The binding site on this helix-turn-helix domain protein is a long, largely helical surface where methionines, leucines and a phenylalanine lie among lysines and acidic residues. A binder must cover the greasy parts while accommodating the charges beside them. Structures and binding outcomes here were all computed, with no experimental measurements.

Target sequence: MRNVERAKKIATEKGINVSFVCREIGKSRGYISQMIVSGRDFPDEMLVPVANALGVTVEELTGEEQKEKPAPQMENGLDAKAQATLNKMKKLSPEQQAAFWDMLNTTIDAVLNMPDGDGNG

Starting minibinder, 93 residues: SPKEMELLLLEIAGFIIILIVYLYRKKGASVKQIREAIERFVEQWERVFGPGNEKLKELVSLIFKVIEENPNASADELAQKVNNVTDEFIANQ

Folding the sequences together gives this model.
């Protein structure tokens, strides 16, 4: 599935008018439909503007988010929660995102510098 | 919305606290060491997002209770208990 076809599918699922998406990216209202019919796709520089107009990530637009799902376990539950958390961080300001990365790195560094213990205490 | 942002921040904080519990316990950290690590995280959080977040303080209090009641739990067991308390707390907000 081409990115232009995925964009139309996402717009339909979200109730977003395709002509609106075309206008948002500075193109004629038939731009997406004409590319679908003619077998063309978005140039790379259009992926971010289109994704923004649809309210999705570039990975959602390109289909790269379609990964194998791991089996649910405690460790896999942490992986899934980590992914969900990273997506939520995108709604924060860049300064706040940097602060979270700093907090996460501080935690990881503290663990890496910890002496190994044989007991719980 | 303001409520959505608050819950978003709680979810992010909850994840980092669960990670602290898991990684520290996997290294054999004591209850005291884990509690102190969470306290340092809360201090950093308050510098970024401001002090006086009562929901975060309540969540952290519940997590401390879980850690203190399970001093011999494995990293996986303790992280699961903390995750369950965190998810339940957020769902009730």

Each mutant was compared with the template, the best design up to that point. Replaced residues belong to the binder, and the partners named for them belong to the target.

The first mutant had glutamate in place of Phe15, glutamine for Ile20, isoleucine for Phe41 and tryptophan for Gln44. Phe15 had rested on Lys81, Ala82 and Thr85, Ile20 on Thr107, and the other two on Met103. It ranked far worse and could not be placed reliably on the target. Burying a charge at position 15 may have contributed.

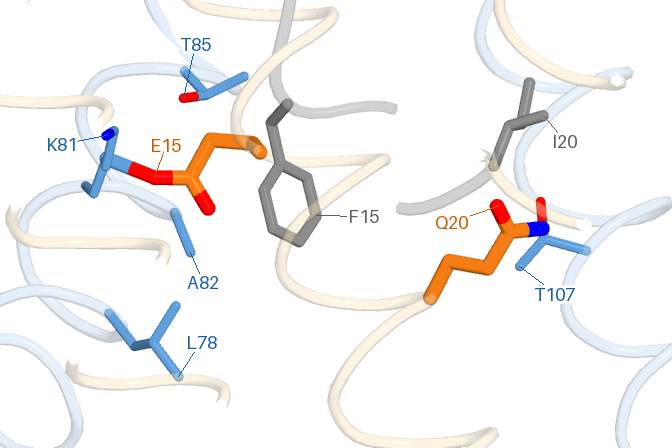
Glutamate for Phe15 and glutamine for Ile20 near target Lys81, Ala82, Thr85 and Thr107, with old side chains gray, new ones orange and target residues blue. Each close-up shows one of several predicted models, with close polar atoms joined by dashes; the text follows the consensus of the predictions, so the two can differ.

Next came aspartate in place of Ser30, a loop residue without a steady partner, and phenylalanine for Gln80, which touched Met74. Predicted affinity was essentially unchanged, and the template stayed. Phe80 also met Met74, so the ring apparently added little.

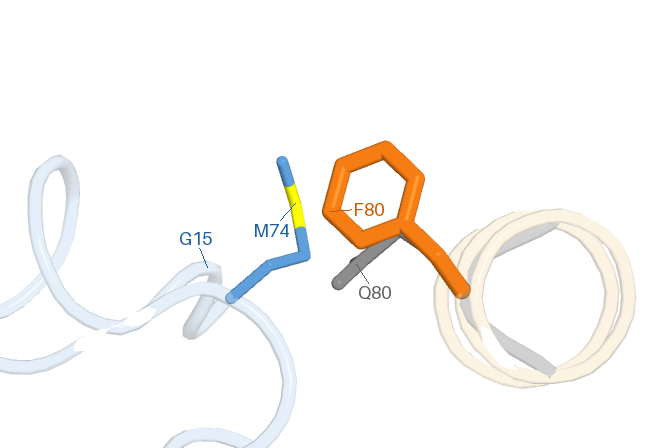
Phenylalanine for Gln80 beside target Met74.

Another mutant put phenylalanine in place of Leu23, tyrosine for Phe41, isoleucine for Gln80 and tryptophan for Asp87. These had contacted Val111, Met103, Met74 and Lys81, respectively, the last through a salt bridge. Binding was predicted to weaken greatly, and no dependable complex emerged. The lost charge pair and added bulk were both suspects.

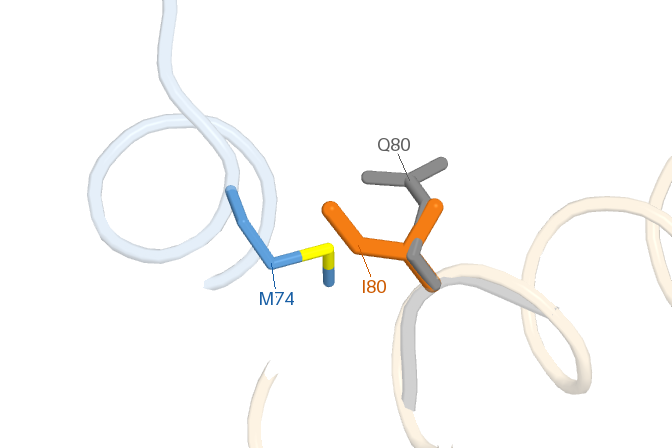
Isoleucine for Gln80 near target Met74.

Asparagine in place of Glu11, which formed a salt bridge with Lys88, was paired with isoleucine for Leu23, next to Val111. This mutant ranked worse. Both partners remained in contact, but neutral asparagine could not keep the salt bridge, a plausible cause of the decline.

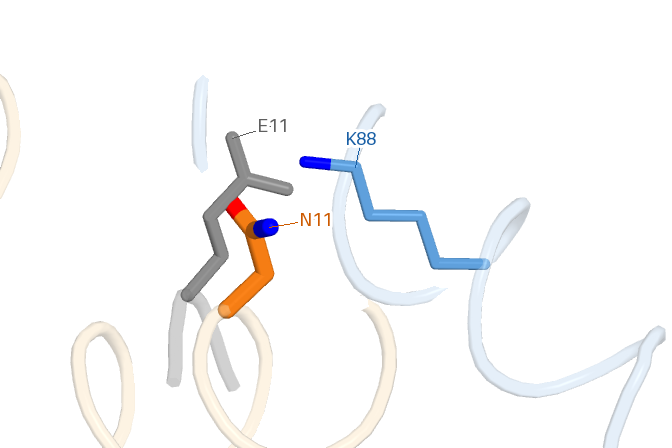
Asparagine for Glu11 beside target Lys88.

Methionine then went in place of Leu9, which grazed Leu92, and tryptophan in place of Phe49, which lay against Gln96. The mutant was predicted to bind more tightly and became the template. Met9 reached Phe100, while Trp49 spanned Gln96, Ala99, Phe100 and Met103. Together, the flexible chain and broader ring probably covered this nonpolar patch more fully.

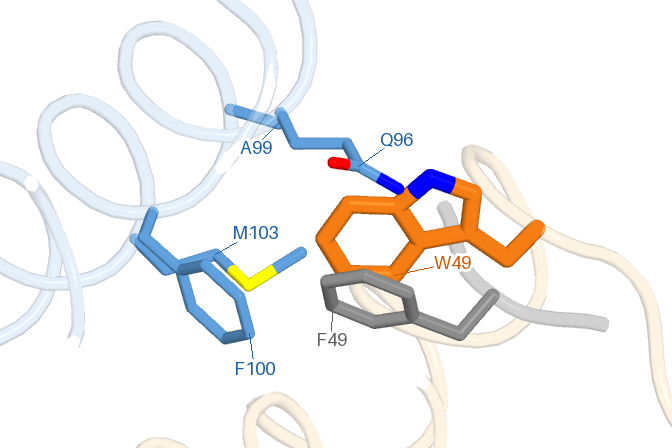
Tryptophan for Phe49 with target Gln96, Ala99, Phe100 and Met103.

On the first helix, a mutant combined phenylalanine in place of Leu8, methionine for Ile12, asparagine for Ile16 and glutamine for Ile18. Leu8 had touched Lys88, Lys91 and Leu92; Ile12 had nestled among Thr85, Lys88, Met89, Leu92 and Phe100. Ile16 had met Phe100 and Leu104, while Ile18 skimmed Leu78 and Lys81. Predicted affinity was much lower. Phe8 lost Lys91, Met12 lost Lys88 and Leu92, and Asn16 made only faint contact, suggesting a loosened hydrophobic core.

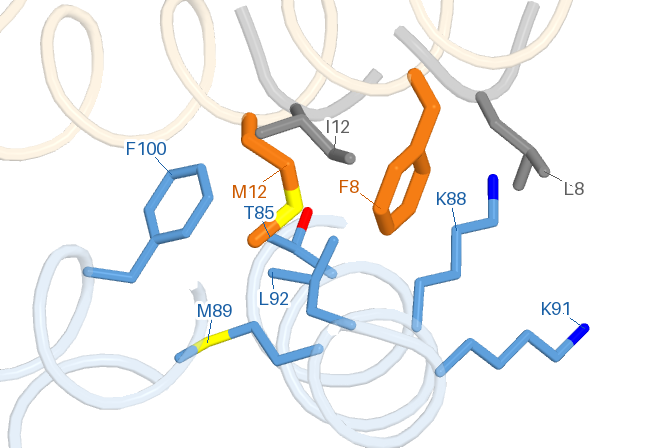
Methionine for Ile12 and phenylalanine for Leu8 near target Thr85, Lys88, Met89, Lys91, Leu92 and Phe100.

Isoleucine in place of Trp49, the ring across the Phe100 patch, came with aspartate for Glu88, which had no lasting partner. The pair was predicted to weaken binding. Ile49 kept Phe100 and Met103 but gave up Gln96 and Ala99, so reduced coverage was the likely cost.

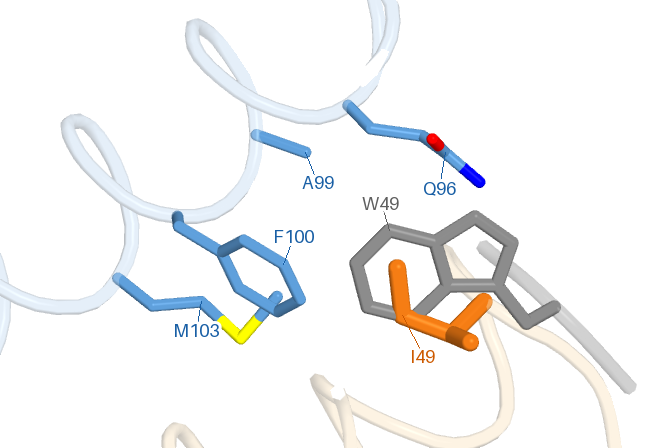
Isoleucine for Trp49 with target Gln96, Ala99, Phe100 and Met103.

Threonine was tried in place of Ile12, in the hollow around Met89, with isoleucine for Val48, which touched Met103. The mutant ranked worse. Ile48 shifted to Ala99, and Thr12 retained only Met89 and Phe100. The smaller, more polar threonine probably filled the hollow poorly.

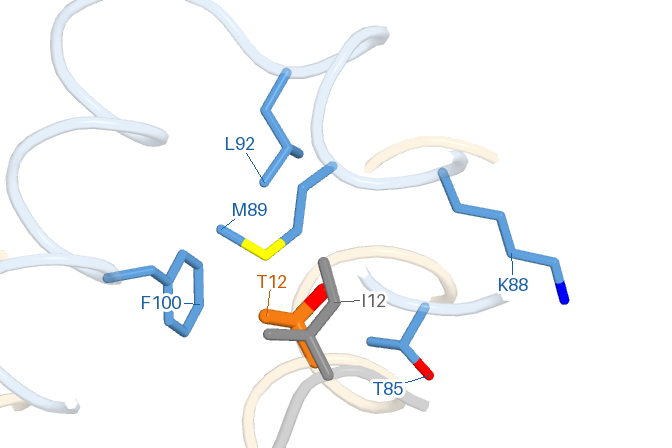
Threonine for Ile12 among target Thr85, Lys88, Met89, Leu92 and Phe100.

A further mutant carried valine in place of Ile20, lysine for Leu23, and isoleucine for both Lys27 and Phe41. Ile20 had touched Thr107, Leu23 Val111, and Phe41 Met103; Lys27 had lain along Val111 and Met114 and paired with Asp116. It was predicted to bind far more weakly, with its position left uncertain. Putting charge beside Val111 while removing it near Asp116 may have mismatched both.

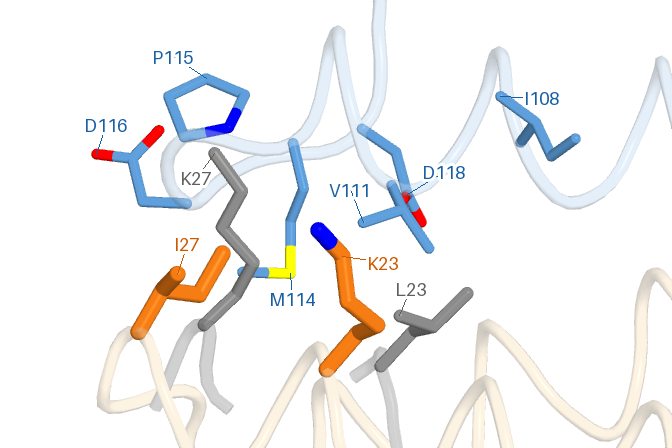
Isoleucine for Lys27 and lysine for Leu23 near target Val111, Met114 and Asp116.

Isoleucine in place of Glu11 and threonine for Asp87 altered the partners of Lys88 and Lys81. The same mutant had alanine for Phe15, which covered Leu78, Lys81, Ala82 and Thr85, and valine for Ala29, which brushed Met114. Predicted affinity fell steeply, and the complex had no trustworthy arrangement. Losing both acids and the ring together was probably too much.

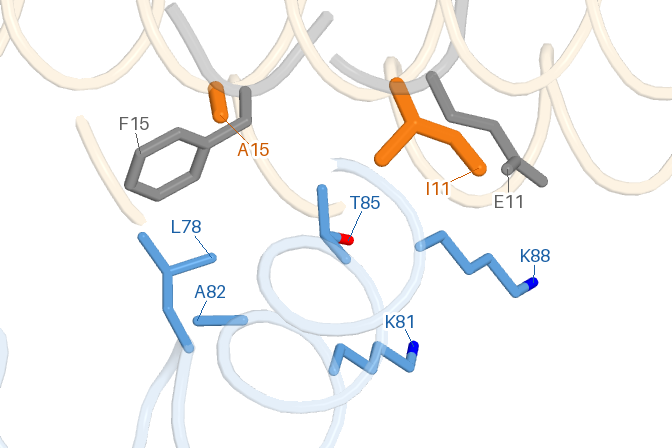
Alanine for Phe15 and isoleucine for Glu11 near target Leu78, Lys81, Ala82, Thr85 and Lys88.

Threonine in place of Phe15 and serine for Trp49 changed the rings over the Ala82 and Phe100 patches. This mutant ranked far worse. Thr15 reached Leu86 but lost Leu78 and Lys81, and Ser49 held no steady contact. Small polar side chains seemingly could not cover these surfaces, though their individual effects were not separated.

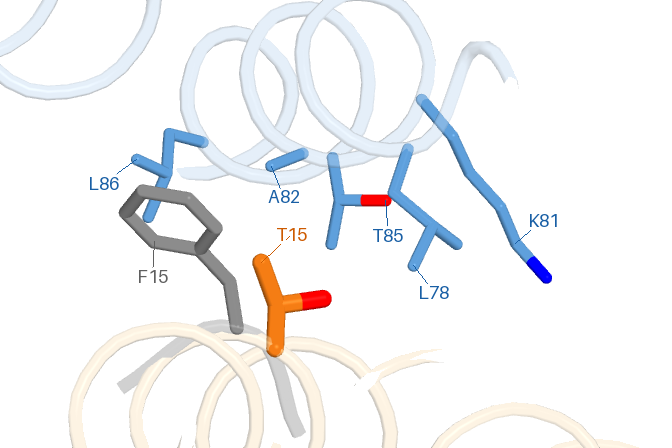
Threonine for Phe15 with target Leu78, Lys81, Ala82, Thr85 and Leu86.

Tyrosine in place of Trp45, which touched Phe100, was combined with asparagine for Val48, beside Met103. Isoleucine for Leu7 and glutamate for Asn92 changed positions without regular partners. The set was predicted to strengthen binding and was carried into the template. Tyr45 kept Phe100, Asn48 met Ala99, and binder Ile16 lost target Leu104. These contacts did not explain the gain.

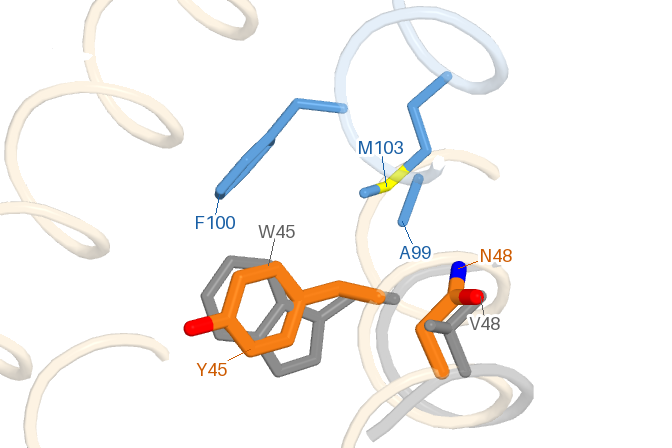
Tyrosine for Trp45 and asparagine for Val48 near target Ala99, Phe100 and Met103.

The next mutant had aspartate in place of Glu11, arginine for Lys27, tyrosine for Phe41 and glutamate for Gln44. Glu11 had paired with Lys88, Lys27 had touched Val111 and Met114, Phe41 Met103, and Gln44 both Met103 and Thr106. Predicted affinity was lower. Asp11 kept its salt bridge, and Arg27 made one with Asp116, plus hydrogen bonds to the Val111 and Met114 backbone. However, Glu44 lost Thr106, and the extra polarity from Tyr41 and Glu44 may have suited Met103 poorly.

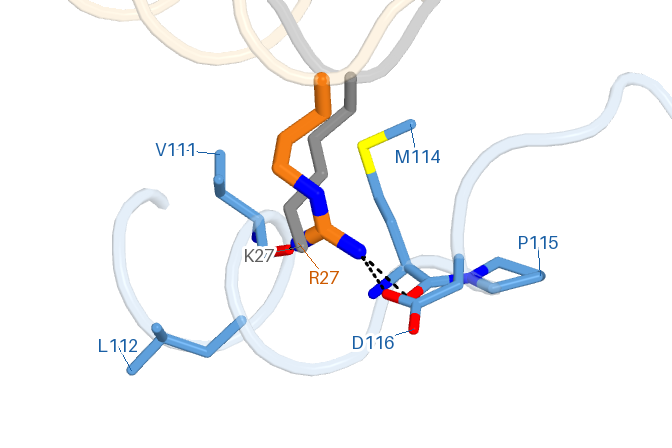
Arginine for Lys27 with target Val111, Met114 and Asp116.

Glutamate in place of Ile12, in the Met89 hollow, accompanied lysine for Leu19, arginine for Leu23 and methionine for Gln80. Leu19 had lightly touched Leu104, while Leu23 met Val111 and Gln80 met Met74. The mutant ranked far worse and yielded no credible binding geometry. Charges facing nonpolar surfaces likely carried a heavy cost in lost hydration.

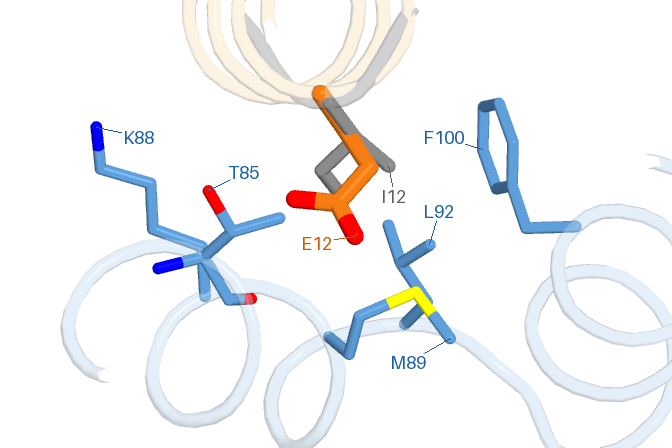
Glutamate for Ile12 near target Thr85, Lys88, Met89, Leu92 and Phe100.

Serine was put in place of Ala13, at the fringe of Phe100, and alanine in place of Ile20, against Thr107. Leucine for Ile67 and aspartate for Glu88 changed residues lacking stable target contacts. The mutant was predicted to bind more tightly and became the template. Ser13 and Ala20 only grazed their partners, but binder Tyr22 and Tyr24 gained target Met74 and Ala110, respectively, and binder Ile16 traded Phe100 for Leu104. Less bulk at position 20 may have let the helix settle differently.

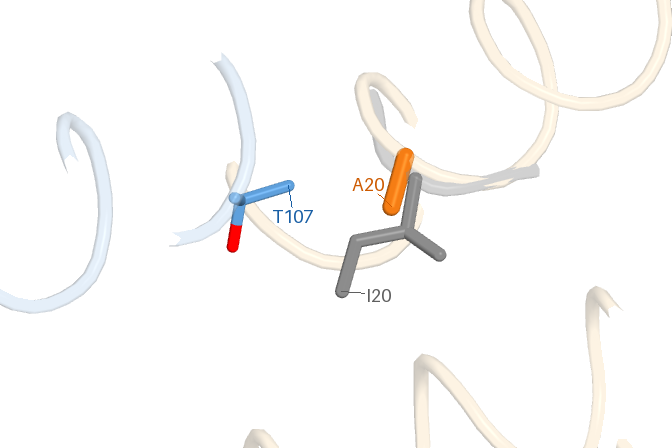
Alanine for Ile20 beside target Thr107.

Histidines in place of Gly28 and Ala29, loop residues bordering Met114, came with leucine for Gln44, which touched Met103 and Thr106, and tyrosine for Ala91, which skimmed Arg29. This mutant ranked worse. Both histidines reached Gly117, and they hydrogen-bonded to the backbone of Gly119 and Pro115, respectively. Leu44 kept its partners, and Tyr91 made only glancing contacts. Binder Tyr24 lost Ala110 and binder Lys27 lost Met114, so the new loop contacts may have displaced more useful ones.

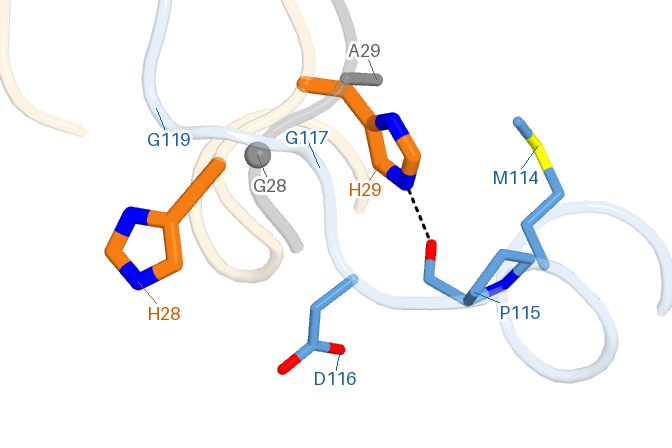
Histidines for Gly28 and Ala29 near target Met114, Pro115, Gly117 and Gly119.

The best design was therefore the template containing Ala20. It ranked far better than the start, had a confidently modelled interface, and also carried Ile7, Met9, Ser13, Tyr45, Asn48, Trp49, Leu67, Asp88 and Glu92.

Final sequence: SPKEMEILMLEISGFIIILAVYLYRKKGASVKQIREAIERFVEQYERNWGPGNEKLKELVSLIFKVLEENPNASADELAQKVNNVTDDFIAEQ

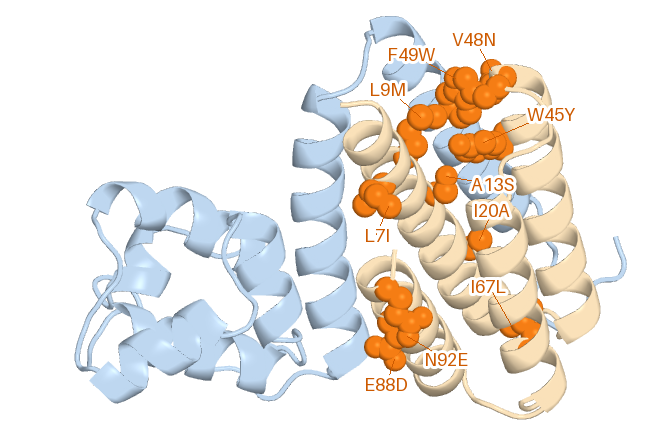
The final complex, with the target pale blue, the binder pale orange and side chains that differ from the start as orange spheres.

The predictions favored a hydrophobic center on the binder: Ile12 in the target's Met89 hollow, aromatic Phe15 over Ala82 and Thr85, and Met9, Tyr45 and broad Trp49 around Phe100. Binder Ile16, Phe41 and Leu23 extended this cover to target Leu104, Met103 and Val111, while position 20 could be small. At the edges, the favored designs kept acidic Glu11 and Asp87 opposite target Lys88 and Lys81, and basic Lys27 near target Asp116. These preferences were inferred from combined replacements, so no single residue's contribution was established. The predictions argued against small or polar residues at binder positions 12, 15 and 49, charges facing the greasy patches, and trading existing packing for extra loop contacts.